# Redesigning a minibinder for a helix-turn-helix protein

The target is a helix-turn-helix domain-containing protein from Bacteroidota.

Target sequence: MKKKSIIPVKQATALAFEAMPDRFSLNNLLASARALMGRPSCTDGTITRRLRELRNEIPIKYNYRVIDNDRSIYQKIKKAA

Starting binder: MSSSDYSDDALADRWNYIESRIGSVLQSSSDGSEAVVDDVINLLNAFLSSIDPELAENVRRFLRQNPGILARRNRRRFRRFLRLLRRVIRQ

Structure prediction before any mutation:
């Protein structure tokens, strides 16, 4: 069985999103995802792209909207209407 | 009692045990205390270290950055987090 030392970025982003409160800052999400990956660096853009991919999955499990662009505050959307 | 399946069944049994222990800590503890966070981290770290020590350290760091997920109001969210983590470990 192959040892797994690194969580892939998309999975780390999903785990980080799950751990976030209903309202969260992007910086908190980014820090949390990086902690799970343990990588020395990865761009913010890579993580945010993966988050958008997660939001677009069917069925919807990772829904959110940006409620304050200047402060990068996100709000979870629990169920699609 | 004999065991015909070794790694997969043993891993599932160990995971279920650790999840049950964490649930007990969360039920018996005052909300949001540092002791609760430490207990959960220690339980997960003990289990994860036997699988992947680097992953164990990453999860420990993650939980210290996000102790609010362990609050009583977040119990369902934390259970979902654990289920996702289990899926990641099995891959």
């Amino acid at each position: 069985m192959k040892k797994k030392s690194i969580i892939p970025v998309k999975q780390a982003t999903a785990l980080a999103f799950e751990a976030m409160p209903d309202r969260f800052s992007l910086n908190n999400l980014l820090a949390s995802a990086r902690a799970l990956m343990g990588r020395p660096s990865c761009t913010d853009g890579t993580i945010t792209r993966r988050l958008r991919e997660l939001r677009n999955e069917i069925p919807i499990k990772y829904n959110y909207r940006v409620i304050d662009n200047d402060r990068s505050i996100y709000q979870k959307i629990k169920k699609a209407a | 009692m004999s065991s015909s399946d070794y790694s997969d069944d043993a891993l599932a049994d160990r995971w279920n045990y650790i999840e049950s222990r964490i649930g007990s800590v969360l039920q018996s503890s005052s909300d949001g205390s540092e002791a609760v966070v430490d207990d959960v981290i220690n339980l997960l770290n003990a289990f994860l270290s036997s699988i992947d020590p680097e992953l164990a350290e990453n999860v420990r760091r993650f939980l210290r950055q996000n102790p609010g997920i362990l609050a009583r109001r977040n119990r369902r969210r934390f259970r979902r987090f654990l289920r996702l983590l289990r899926r990641v470990i099995r891959q």

Every complex described here is modeled, and every binding outcome is a prediction rather than a measurement.

## Trial 1

The starting binder is the first parent. Its R61, in helix 3, rests against target A35 and hydrogen-bonds to that residue's backbone. The replacement R61->L makes binding less likely, by the model. Leucine holds no lasting contact, probably because it is shorter and its side chain cannot donate a hydrogen bond.

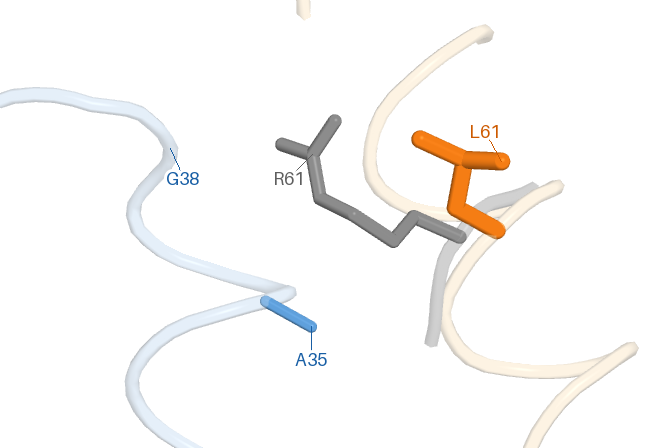
R61->L near target A35 and G38, with the old side chain gray, the new one orange and target residues blue. These views use one predicted model apiece and draw its polar contacts as dashes; the text counts only contacts that most of the models share.

## Trial 2

S24->R in helix 1 and I89->L in helix 4 replace binder residues with no regular target contact. The model finds this variant less likely to bind. Neither new residue engages the target, so contacts do not explain the loss.

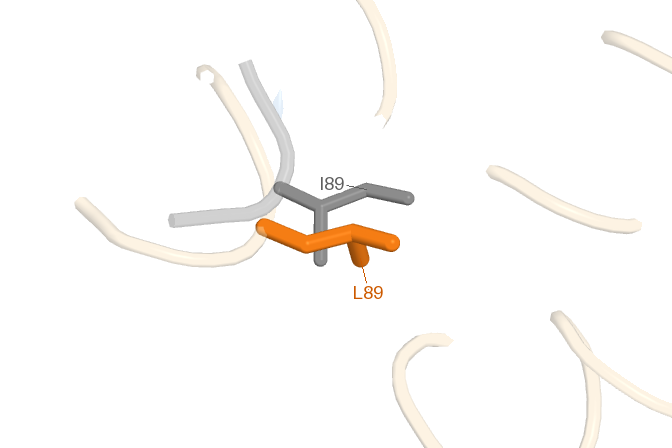
I89->L, with the old binder overlaid on the new pose and no target residue nearby.

## Trial 3

D8->F changes a noncontacting position in helix 1, and Q91->D changes the binder's last residue, which hydrogen-bonds to target Q11. Predicted binding becomes less likely. Neither replacement contacts the target. The lost bond may be responsible, although F8 could also contribute.

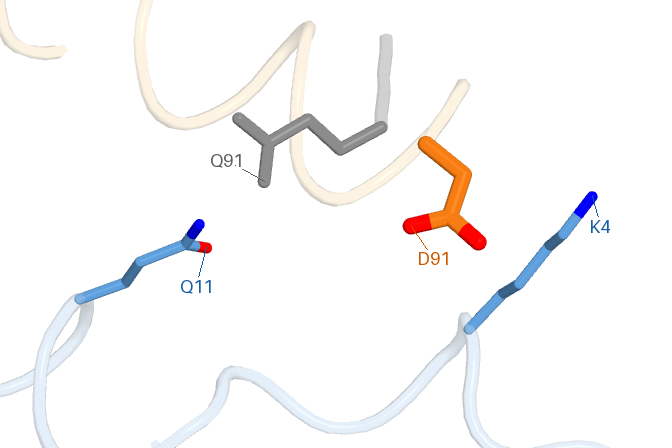
Q91->D with target K4 and Q11.

## Trial 4

This trial combines F62->Y, I69->V and R77->K. Binder F62, in helix 3, lies against target A16, A19, S32 and L36, and loop residue I69 meets target A19. In helix 4, R77 touches target E18, bonds to the M20 backbone and forms a salt bridge with D22, close to the like-charged K76.

By the model, binding is about as likely as before, and the parent stays. Y62 bonds to the backbone of target L15 and touches L15, A19 and L36. V69 retains target A19, while K77 keeps only target E18. Other contacts shift too, so gains may offset losses.

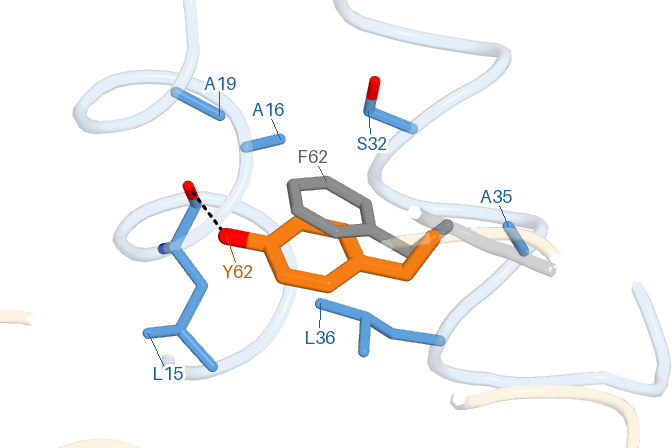
F62->Y among target L15, A16, A19, S32, A35 and L36.

## Trial 5

E54->H alters a helix 3 residue that grazes target S5, while F81->N and L85->V alter helix 4 residues resting on target L15. The variant is far less likely to bind, by the model, and cannot be placed reliably. A polar asparagine and a shorter valine plausibly strip hydrophobic cover from L15, though no replacement is tested alone.

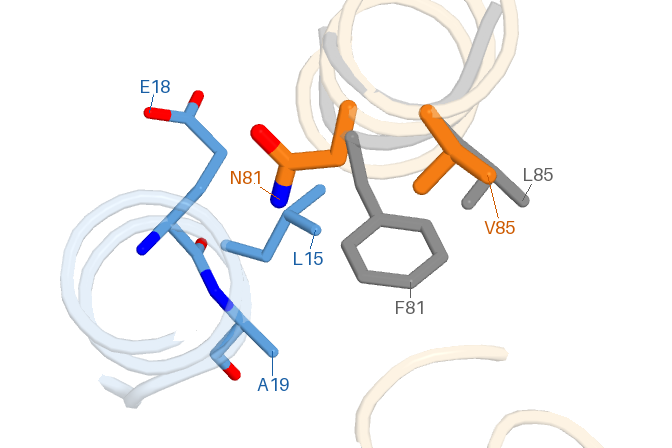
F81->N and L85->V, overlaid on the parent's pose, with target L15, E18 and A19.

## Trial 6

F62->V replaces the ring lying against target A16, A19, S32 and L36, and R80->Q replaces a helix 4 salt-bridge partner of target E18. The model rates binding far less likely and settles on no clear arrangement. Lost nonpolar bulk, lost charge pairing or both could account for this.

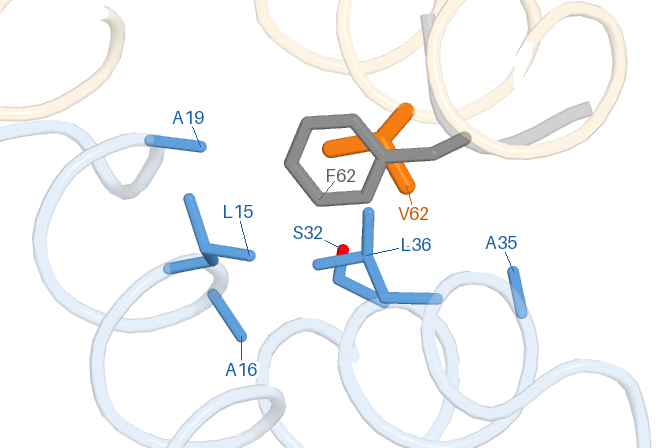
F62->V among target L15, A16, A19, S32, A35 and L36.

## Trial 7

F62->Y now comes alone, adding a hydroxyl to the ring facing that same patch. Binding is predicted to be far less likely, with no dependable pose. The hydroxyl may be hard to accommodate on this largely nonpolar surface. Its tolerance in trial 4 suggests that the accompanying replacements there allow the interface to adjust.

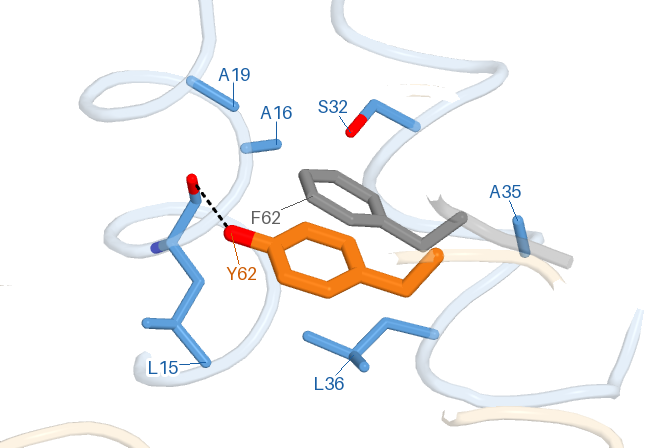
F62->Y with target L15, A16, A19, S32, A35 and L36.

## Trial 8

E54->Q neutralizes the residue brushing target S5, and N66->L replaces a binder loop residue hydrogen-bonded to target S32. The pair is far less likely to bind, by the model, and its placement is uncertain. Leucine's side chain cannot make the S32 bond, a likely cause, although Q54 may share the blame.

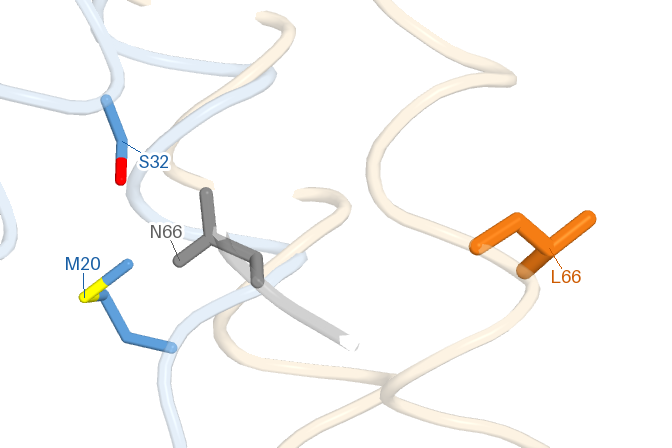
N66->L, overlaid on the parent's pose, with target M20 and S32.

## Trial 9

V59->T and F62->E both fall in helix 3, where V59 skims target L36 and F62 covers target A16, A19, S32 and L36. Modeled binding becomes far less likely, and no trustworthy complex emerges. Burying a carboxylate against alanines and leucine is probably costly, while the threonine's share is unknown.

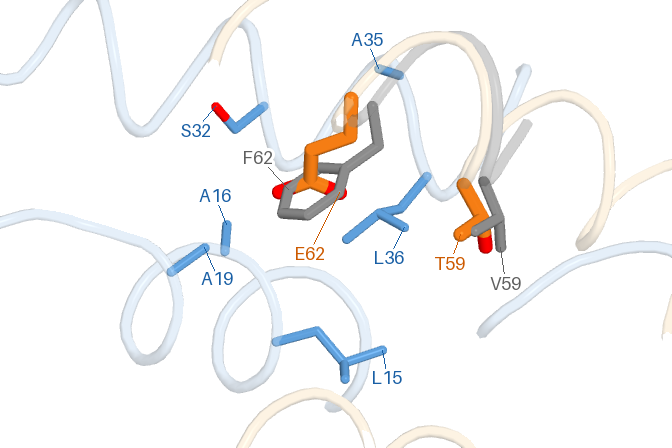
F62->E and V59->T, overlaid on the parent's pose, near target A16, A19, S32 and L36.

## Trial 10

F81->H and L84->H replace two helix 4 residues that lean on target L15. The model judges the variant far less likely to bind and cannot position it with confidence. As in trial 5, more polar side chains seem poor partners for this leucine. The starting binder remains the parent.

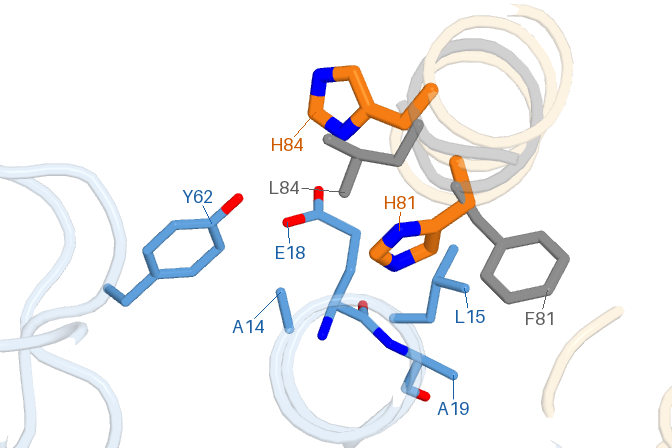
F81->H and L84->H, overlaid on the parent's pose, near target A14, L15, E18 and A19.

## Trial 11

Q65->M changes a helix 3 residue in only glancing contact with target A31, S32 and A35. This variant is more likely to bind, by the model, and becomes the parent. M65 settles against A31, whose methyl group probably suits a flexible nonpolar chain better than an amide.

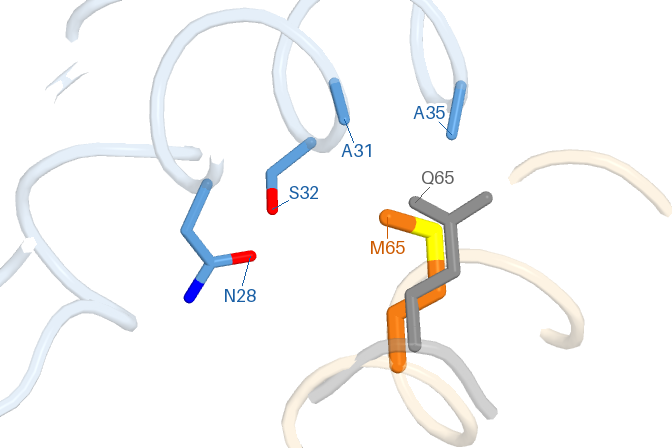
Q65->M with target N28, A31, S32 and A35.

## Trial 12

The replacements are R61->K, N66->D and R73->A. In the current parent, R61 only grazes target A35 and G38, N66 touches target A19 and bonds to S32, and loop residue R73 has no regular target partner.

The model makes binding far less likely, so the parent is kept. None of the new residues holds a target contact. Despite some gains elsewhere, binder F62 loses target A16 and binder R77 loses its salt bridge to target D22. Together with trial 8, this suggests that N66 matters, though neither trial isolates it.

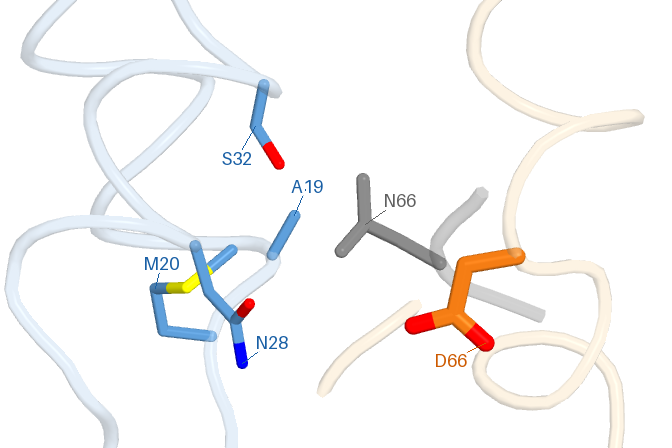
N66->D with target A19, M20, N28 and S32.

## Trial 13

L11->E and A12->D in helix 1 join R73->Q, all at binder positions without lasting target contact. Binding is predicted to be more likely, and all three are carried forward. E11 forms a salt bridge with target K2, while D12 and Q73 stay unengaged and some packing elsewhere lapses. The new charge pair is a plausible explanation, but the gain belongs to the set.

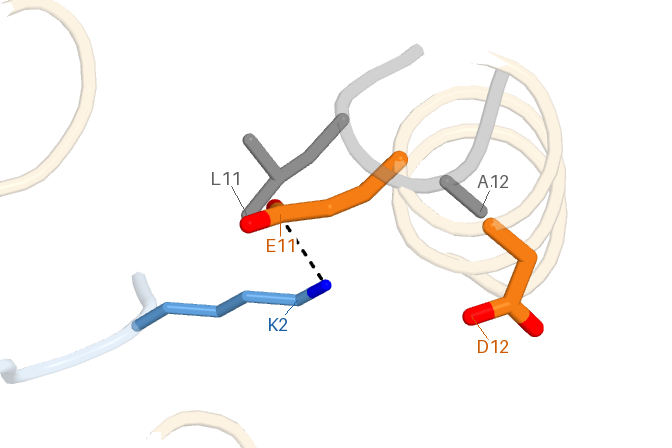
L11->E and A12->D with target K2.

## Trial 14

E11->L and M65->Q restore starting residues at the positions that meet target K2 and A31. By the model, this variant is far less likely to bind, and the parent stands. The salt bridge disappears, and Q65 merely brushes target A31 and A35. This supports the value of those contacts without separating their contributions.

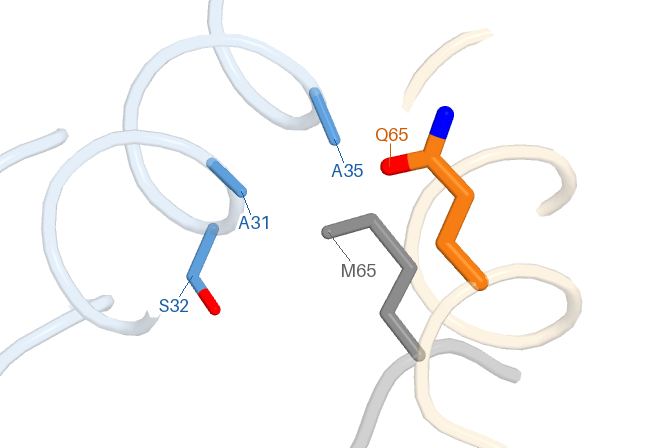
M65->Q with target A31, S32 and A35.

## Trial 15

S3->A changes a noncontacting residue in helix 1, and F81->W enlarges the ring that now touches target L15 and E18. The model finds the result more likely to bind, and it becomes the parent. W81 keeps both contacts, reaches target A19 and hydrogen-bonds to the L15 backbone. Binder D52 also regains its packing against target S5. The indole's broad face and NH donor probably help, although a contribution from binder A3, which makes no contact, cannot be excluded.

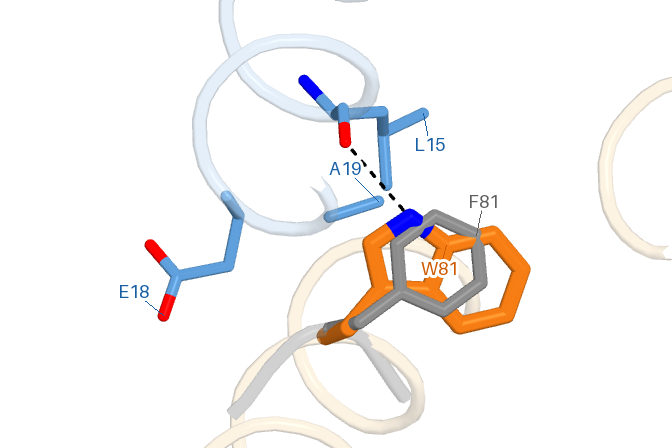
F81->W with target L15, E18 and A19.

## Trial 16

R14->I in helix 1, D31->G in a loop and I89->L in helix 4 replace binder residues lacking persistent target contacts. The predicted likelihood of binding is about the same, and the parent is retained. The new residues are equally unengaged, which fits the outcome.

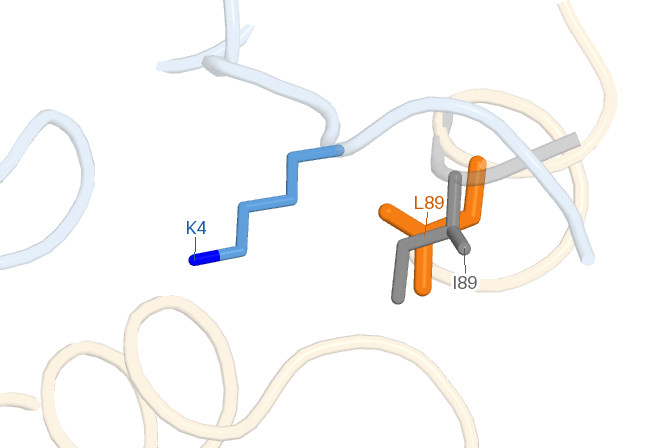
I89->L with target K4.

## Trial 17

P67->R replaces a binder loop proline that has no stable target contact. The variant is about as likely to bind, by the model, and is not adopted. R67 finds no target partner, but other contacts shift: binder I69 moves from target A19 to P21, binder Q73 gains a bond to the A19 backbone, and binder N58 loses its bond to target L36. Such exchanges may cancel out.

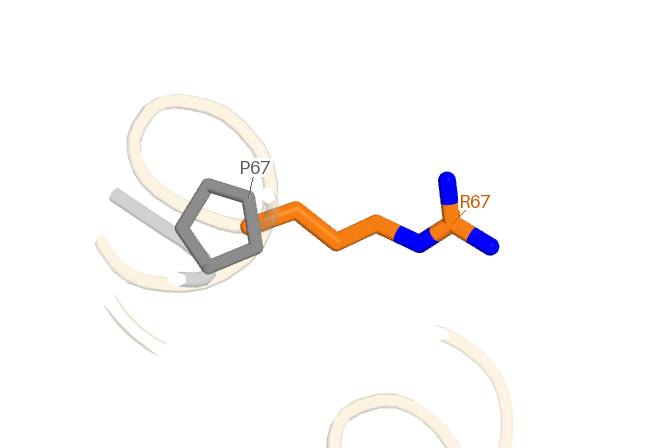
P67->R, with no target residue close enough to show.

## What the target favors

The best design is the parent from trial 15, carrying S3->A, L11->E, A12->D, Q65->M, R73->Q and F81->W. By the model, it is far more likely to bind than the starting binder, and its interface is confidently predicted.

Final binder: MSASDYSDDAEDDRWNYIESRIGSVLQSSSDGSEAVVDDVINLLNAFLSSIDPELAENVRRFLRMNPGILARQNRRRFRRWLRLLRRVIRQ

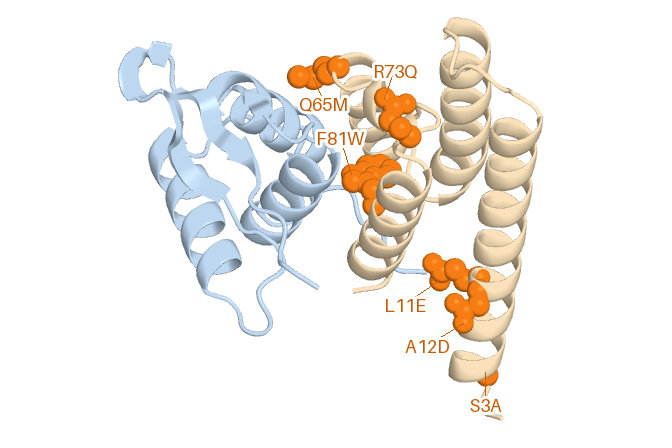
The final complex, with the target pale blue, the binder pale orange and side chains that differ from the start as orange spheres.

The predictions favor a hydrophobic center over target L15, A16, A19 and L36. The binder supplies it with phenylalanine at 62, a large aromatic at 81, apparently best as tryptophan, and leucines at 84 and 85. Methionine at 65 extends this cover to target A31, while binder L55 and V88 cover target I7.

Around that center, the favored design offers matched polar partners. Binder N66 and Q91 hydrogen-bond to target S32 and Q11, and binder D52 and N58 bond to the target backbone. Binder E11, R77 and R80 pair with the opposite charges of target K2, D22 and E18, respectively.

The predictions argue against small or charged residues at binder position 62, tyrosine there on its own, and leucine at 61. On the evidence of combined replacements, they also discourage giving up binder N66 or placing smaller or more polar side chains against target L15.